# Nanobody mutations against a PemK-like toxin

This site on the PemK-like, MazF-like toxin of Atribacteria posed a mixed chemical problem. Its strands and loops offered hydrophobic and aromatic side chains to cover, but among them lay charged residues and backbone groups that need polar partners once water is displaced. The binder was a 125-residue nanobody. All structures and binding effects here were computed, not measured.

Target sequence: MRVGDVVRWSNFPDPRYPQPIDKARWFICLGKSSSITPPVFFYIHTTTTQIQKFQPGGPRENHPHLIFNAGEFGFEETCIIDCTEDFYSYSESDINRNASNIEIKGKLDKSTLIAIYNMINESSNIPKATKRIIRESLGLIGITGLKQPK

Starting nanobody: DVQLVESGGGLVQAGGSLRLSCAASGFTFSNSYMYWGRQAPGKGREWVSGIKAYSGSTAYASSVKGRFTISRDNAKNTLYLQMNNLKPEDTALYYCAKARGRYGHFPVVDDNDYWGQGTQVTVSS

Predicted complex (target, then binder):
Amino acid sequence: MRVGDVVRWSNFPDPRYPQPIDKARWFICLGKSSSITPPVFFYIHTTTTQIQKFQPGGPRENHPHLIFNAGEFGFEETCIIDCTEDFYSYSESDINRNASNIEIKGKLDKSTLIAIYNMINESSNIPKATKRIIRESLGLIGITGLKQPK
Amino acid sequence: DVQLVESGGGLVQAGGSLRLSCAASGFTFSNSYMYWGRQAPGKGREWVSGIKAYSGSTAYASSVKGRFTISRDNAKNTLYLQMNNLKPEDTALYYCAKARGRYGHFPVVDDNDYWGQGTQVTVSS
């Protein structure tokens, strides 16, 4: 598990709503914190079913977002991230416990990661401490010059 | 209306134990990531431990791992923190918290989450 990884998680353990057991969730790993033992990883969730909400006139038209086409970075379907949404975090122990259900499908490039950080940094819904962890994590993979958390 | 009411704090000698409880109401407890924070005099609020809703996954600050155990009873809408081998540096006001987001944020304190009023833990040497 590395920063930038595109992750498919089958039988996801913490659904918001009861879901069919065979439905996978897709994530992008944006950060890692080693301030606790074991380390904790931070993820943003993708969705395939809400794209129309971001079109002109939709209720999320003004949410900073990115669309990924099927085939980009390992995504199997066209999907979207809403950069105002909350994050998931899981410890390395949680990742290891779920290893048989977790696949690394691809990896984002640096320019896409920078765009995501810039949009996340503008959100009032994401804690400053989370933004700092992500900024520091991107720095460790060679992305420099990112704005300070707001 | 989210309500979180902590209890079980007190004065205890170093090496002793306490069990904190947090009675929760006004939301679906079984669907919520819950955590404990603490605030020592002159310091900011520190994340102590969290527990996820469905998986029951737990995490701990390194300063308390091995001594503290978080648990939940969804039937009683109650969050617990068992604190063993207490040290003077554990002296703080302990707060129960409900994340306002859909998912848990190990190991992040978010001031915009829902917080109780806290219960004082004082550990004498």

Numbering is sequential along each chain, not by an antibody scheme. Each design was made from, and compared with, the working design, meaning the best one so far. Mutated residues are always the binder's, and their contact partners are the target's.

Design 1. Tyr103Trp and Asp110Val changed CDR3, where Tyr103 had packed and hydrogen-bonded with target Tyr88 and Asp110 had rested on Pro127. This form was predicted to grip the target less tightly and was dropped. It could not be placed reliably, so the contacts offered no explanation.

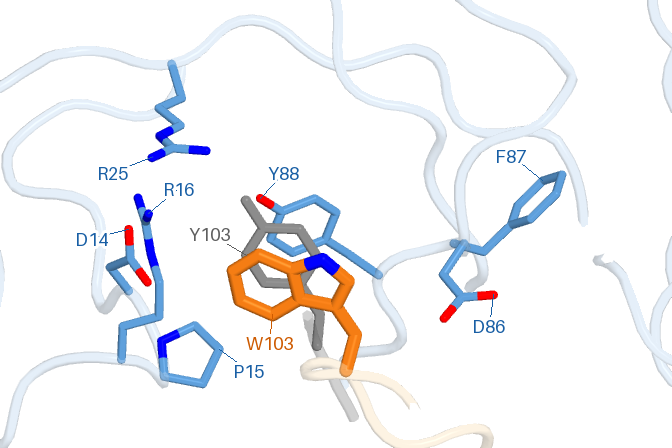
Tyr103Trp, with the old side chain gray, the new one orange, and target residues including Arg16, Asp86 and Tyr88 blue. Dashes in these pictures mark polar contacts in a single prediction; the text counts only contacts that most of the models share.

Design 2. Lys52Met in CDR2 came with Pro107Val in CDR3. Lys52 had hydrogen-bonded to the target's Ser89 backbone and touched Tyr90, while Pro107 had covered Ile36, Val40 and Phe42. The predicted effect on binding was favorable, and this became the working design. Val107 covered the same patch, Met52 only grazed Tyr90, and binder His105 and Phe106 lost contact with Asp86 and Val40, respectively. Burying less charge or freeing the loop from proline may have outweighed these losses.

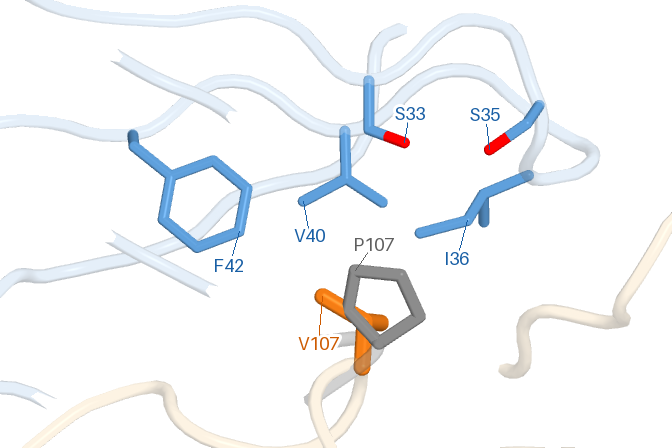
Pro107Val beside target Ile36, Val40 and Phe42.

Design 3. Tyr54His, Tyr103Thr and His105Tyr were combined. In CDR2, Tyr54 now lay on target Tyr17 and Pro18; Tyr103 lay on Arg16 and Tyr88, and His105 brushed Phe87 and Ser89. The prediction, in short, was little change, and the working design stayed. His54 kept the same partners, Thr103 touched Tyr88 and hydrogen-bonded to the Phe87 backbone, and Tyr105 met Asp86, Phe87 and Pro127. Gains and losses may have cancelled.

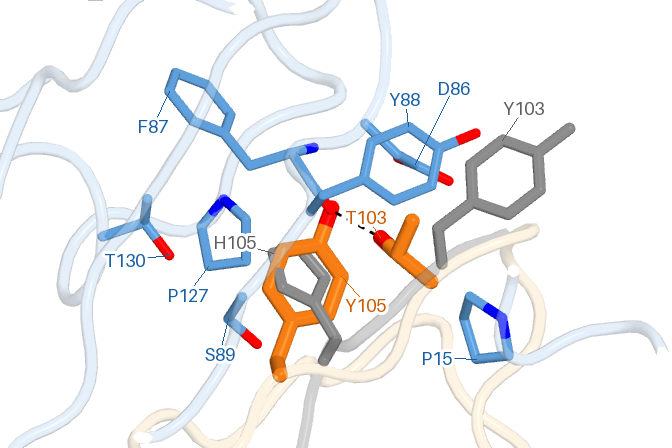
His105Tyr and Tyr103Thr near target Asp86, Phe87, Tyr88 and Pro127.

Design 4. Thr58Trp in CDR2 and Phe106Leu in CDR3 replaced residues in light contact with target Pro38 and Ser89, respectively. The pair seemed to hurt predicted binding badly and was discarded. No dependable complex emerged; added bulk at 58 or a poorly fitting branch at 106 could have been responsible.

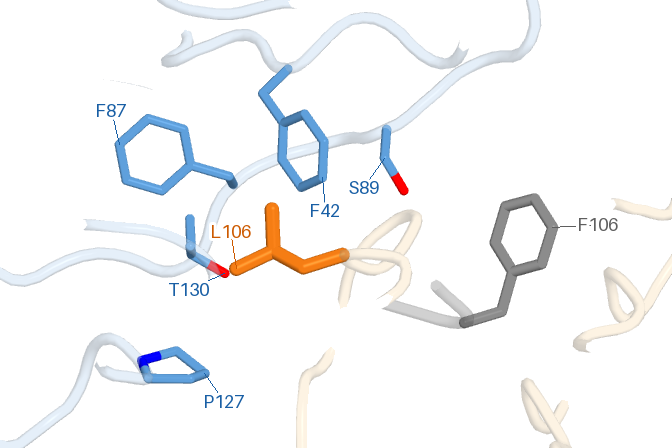
Phe106Leu, laid onto the earlier pose, near target Phe42, Phe87 and Ser89.

Design 5. Tyr54Met, Ser57Arg and Tyr103Phe altered both tyrosines lying against the target's Arg16–Pro18 loop, plus a CDR2 serine hydrogen-bonded to Asp94. This form was predicted to grip far less tightly and was set aside. Its placement was uncertain. Although arginine complements aspartate in charge, it may have been too long here.

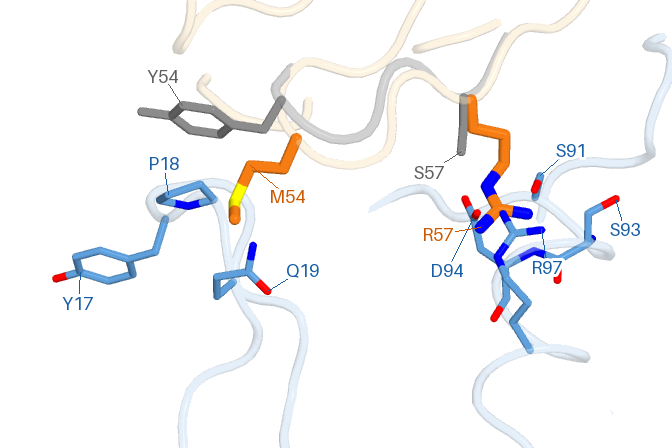
Ser57Arg and Tyr54Met, laid onto the earlier pose, near target Tyr17, Pro18, Asp94 and Arg97.

Design 6. Gly104Thr alone changed a CDR3 residue that had skimmed target Pro15 and Ser89. The computed effect on binding was detrimental, so glycine stayed. There was no trustworthy structure, but the loop plausibly needed glycine's small size or backbone freedom.

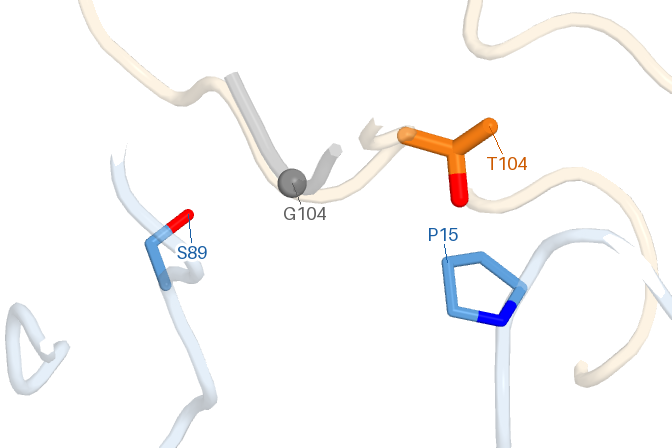
Gly104Thr beside target Pro15 and Ser89.

Design 7. Val109Ile and Asp110Thr changed CDR3 neighbors. Val109 had grazed target Pro127 and Ala129, and Asp110 had leaned on Pro127. The short prediction was much worse binding, and the pair was not kept. Without a reliable model, the contacts could not explain the loss.

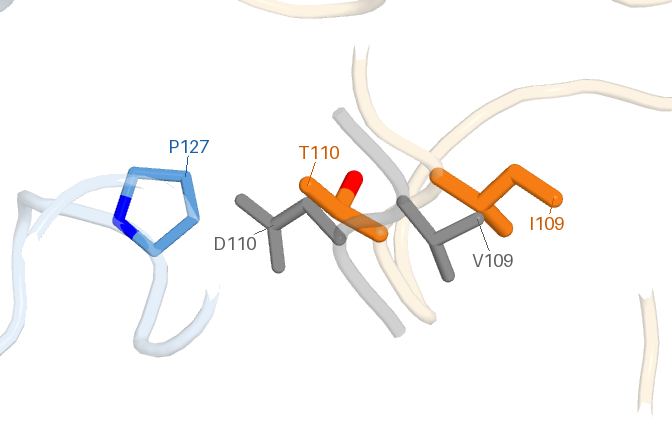
Asp110Thr and Val109Ile near target Pro127.

Design 8. Ala59Leu in CDR2 accompanied Asp110Leu. Ala59 had sat at the edge of target Ile36, Thr37, Pro38 and Val40, and Asp110 against Pro127. These mutations seemed to hurt modelled binding severely and were dropped. The geometry was unresolved. Leu59 may have crowded the target loop, although losing Asp110 was a suspect shared with designs 1 and 7.

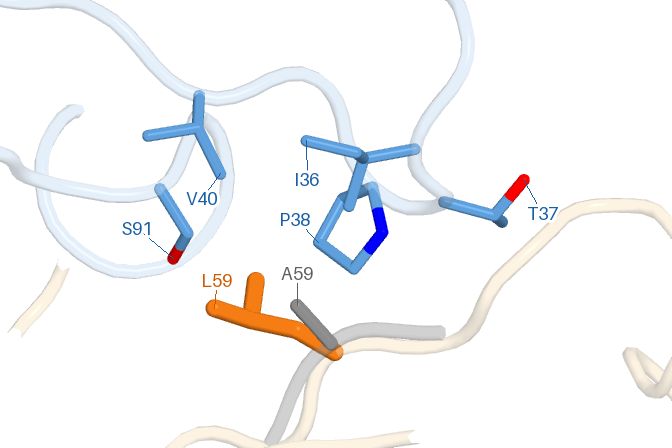
Ala59Leu near target Ile36, Thr37, Pro38 and Val40.

Design 9. Ser57Ile and Arg102Thr replaced the serine bonded to target Asp94 and a CDR3 arginine that had no consistent partner. This form was expected to hold the target far less tightly and was discarded. It had no settled placement. As in design 5, losing the serine hydroxyl was a plausible cause, though not an isolated one.

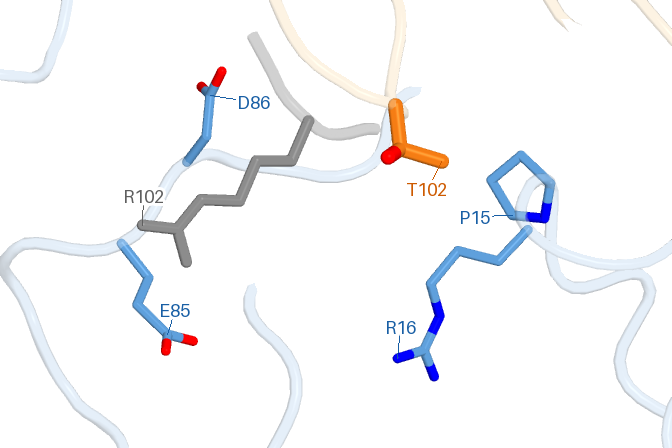
Arg102Thr near target Arg16, Glu85 and Asp86.

Design 10. Met52Phe and Tyr54Trp enlarged two CDR2 residues, the first just reaching target Tyr90 and the second lying on Tyr17 and Pro18. The predicted effect on binding was about neutral, and neither was kept. Phe52 met Val40, Tyr90 and Ser91, while Trp54 moved to Pro13, Pro15, Tyr90 and Asp94. The new packing may only have repaid what position 54 gave up.

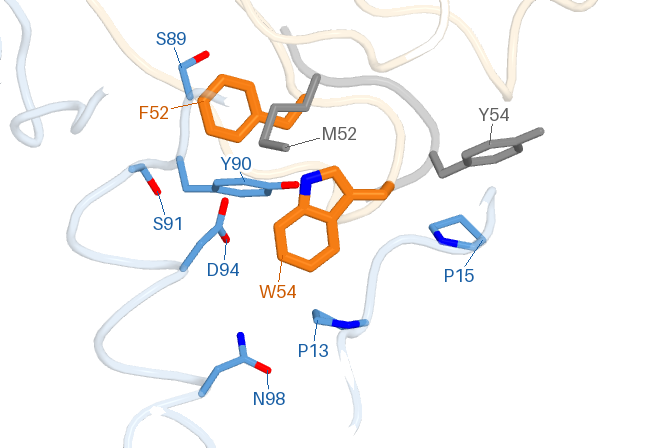
Tyr54Trp and Met52Phe near target Pro13, Pro15, Tyr90 and Asp94.

Design 11. Tyr103Gly, His105Tyr and Val107Pro reworked CDR3. Tyr103 had contacted target Arg16 and Tyr88, His105 had brushed Phe87 and Ser89, and Val107 had covered Ile36, Val40 and Phe42. In brief, much worse binding was predicted, and the working design stood. No convincing complex formed. Since design 3 had tolerated Tyr105, the missing side chain at 103 or the restored proline seemed likelier causes.

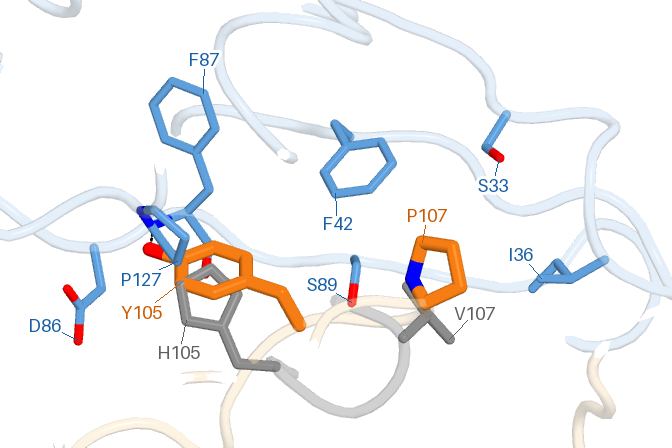
His105Tyr and Val107Pro near target Ile36, Phe42, Phe87 and Pro127.

Design 12. Tyr54Pro, Arg102Glu and Asp110Leu replaced, respectively, the ring on target Tyr17 and Pro18, an arginine without a steady partner, and the aspartate on Pro127. The set appeared to hurt computed binding greatly and was dropped. Its contacts were uncertain, but proline could have distorted CDR2, and Asp110 was again missing.

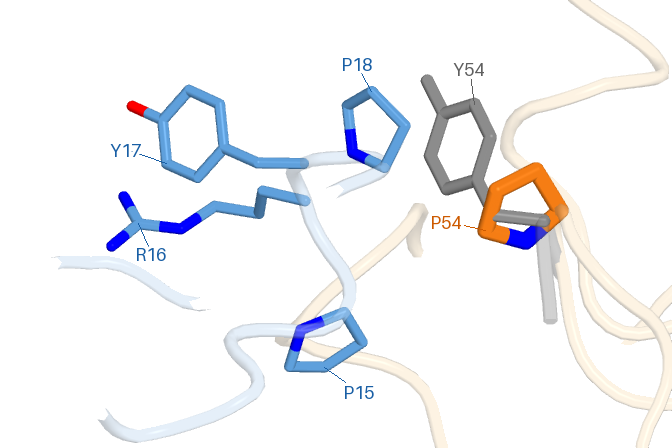
Tyr54Pro, laid onto the earlier pose, beside target Pro15 through Pro18.

Design 13. Val107Gly removed the side chain covering target Ile36, Val40 and Phe42. The glycine form was predicted to grip more tightly and became the working design. Gly107 scarcely reached Ile36, but binder His105 gained packing on Phe42 and a hydrogen bond to Asp86, and Tyr103 bonded to Tyr88. A more flexible CDR3 probably let these neighbors settle better.

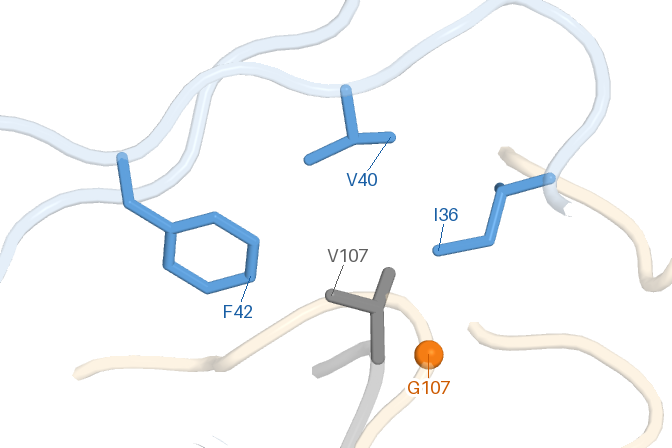
Val107Gly beside target Ile36, Val40 and Phe42.

Design 14. Tyr54Gly removed the ring lying on target Pro15, Tyr17 and Pro18. The modelled effect on binding was strongly detrimental, so tyrosine stayed. Gly54 made no lasting contact. Aromatic rings pack well against proline, which may explain why histidine and tryptophan had been tolerated here.

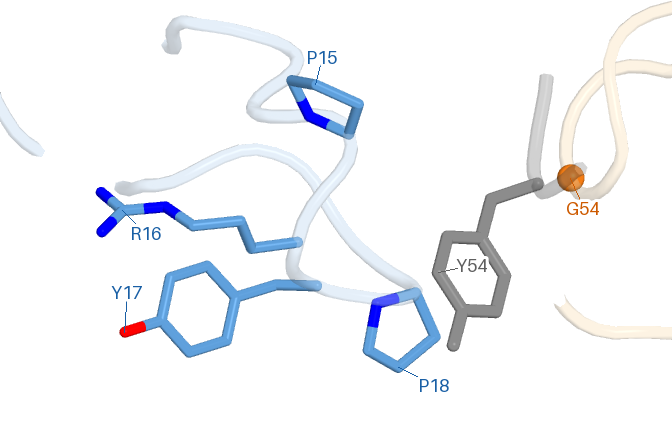
Tyr54Gly beside target Pro15, Tyr17 and Pro18.

Design 15. Tyr103Leu was paired with Val109Ile. Tyr103 had touched target Pro15, Arg16, Asp86 and Tyr88, hydrogen-bonding to the last, and Val109 had grazed Ala129. The short prediction was better binding, and both were carried forward. Leu103 kept the packing without the hydrogen bond, Ile109 remained peripheral, and binder Ser62 bonded to Thr37. The hydroxyl at 103 thus looked dispensable, and Asp110Thr became the likelier problem in design 7.

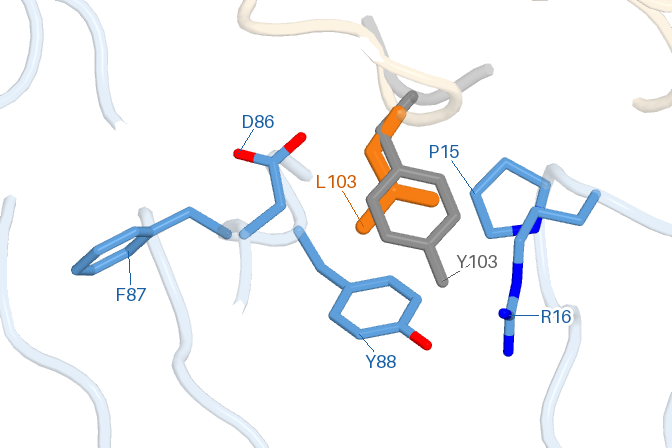
Tyr103Leu near target Pro15, Arg16, Asp86 and Tyr88.

Design 16. Met52Trp, Leu103Tyr and Phe106Pro came together. Met52 had skimmed target Pro15 and Ser89, Leu103 had the contacts just described, and Phe106 had touched Val40 and Ser89, with a backbone hydrogen bond to the latter. The combination seemed to help predicted binding and became the working design. Trp52 spread across Val40, Ser89, Tyr90 and Ser91 and hydrogen-bonded to Ser89. Tyr103 met Tyr88 and Tyr90, its backbone bonding to Ser89, while Pro106 covered Val40, Phe42 and Ser89. Binder Tyr54 shifted from Arg16–Pro18 to Tyr90 and Asp94. Fuller coverage of the strands probably helped, though no single mutation could be credited.

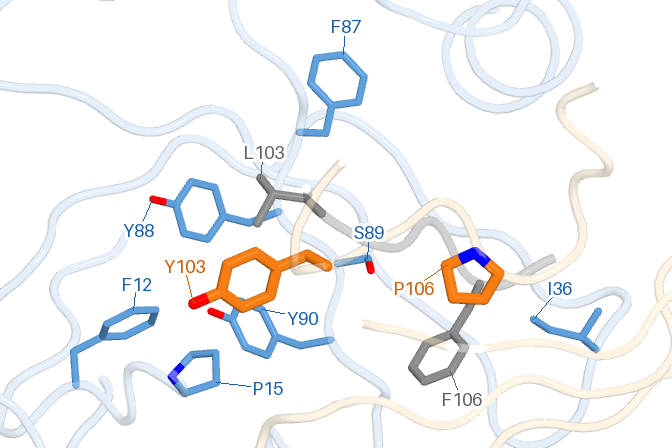
Leu103Tyr and Phe106Pro near target Tyr88, Ser89 and Tyr90.

Design 17. Trp52Glu replaced the indole spanning target Val40 and Ser89 through Ser91. The glutamate form was predicted to grip far less tightly, and tryptophan was retained. No reliable structure resulted, but a carboxylate would presumably cover less of this uncharged surface and be costly to bury.

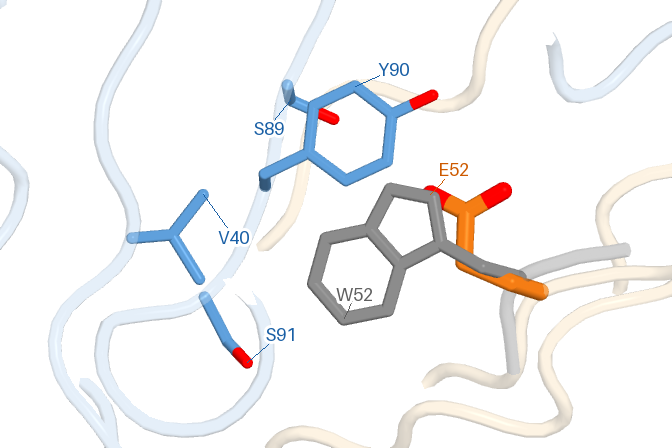
Trp52Glu beside target Val40, Ser89, Tyr90 and Ser91.

Design 16 was the best overall, with a confidently modelled interface and far better predicted binding than the start. Its net mutations were Lys52Trp, Phe106Pro, Pro107Gly and Val109Ile.

Final nanobody: DVQLVESGGGLVQAGGSLRLSCAASGFTFSNSYMYWGRQAPGKGREWVSGIWAYSGSTAYASSVKGRFTISRDNAKNTLYLQMNNLKPEDTALYYCAKARGRYGHPGVIDDNDYWGQGTQVTVSS

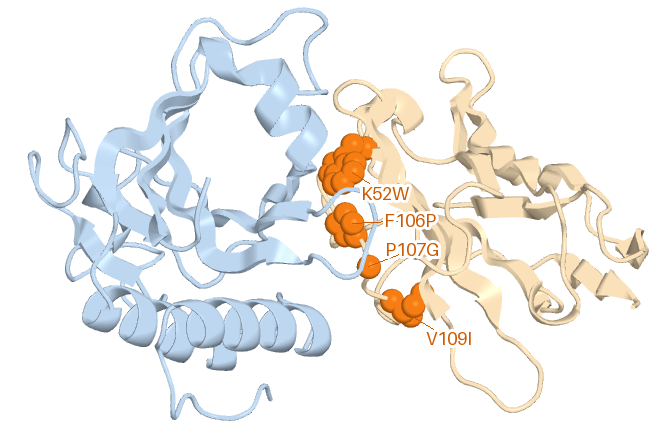
The final complex, with the target pale blue, the binder pale orange, and side chains differing from the start as orange spheres.

The predictions favored a binder that covered the target's strands around Val40, Phe42 and Tyr88–Ser91 while hydrogen-bonding to Ser89. In CDR2, that meant tryptophan at 52, an aromatic ring at 54, and small hydroxyl side chains at 55 and 57 facing target Asp94. In CDR3, it meant tyrosine or leucine at 103, glycines at 104 and 107, and, in the best combination, Pro106 on the hydrophobic patch with His105 bonding to target Asp86 and Thr130. Binder Trp47 covered target Ile36, and Val108 and Asp110 lay on target Pro127.

The predictions disfavored glutamate at 52, glycine at 54 and threonine at 104, each tested alone. Every design replacing binder Ser57 or Asp110 also fared worse, although always alongside other mutations.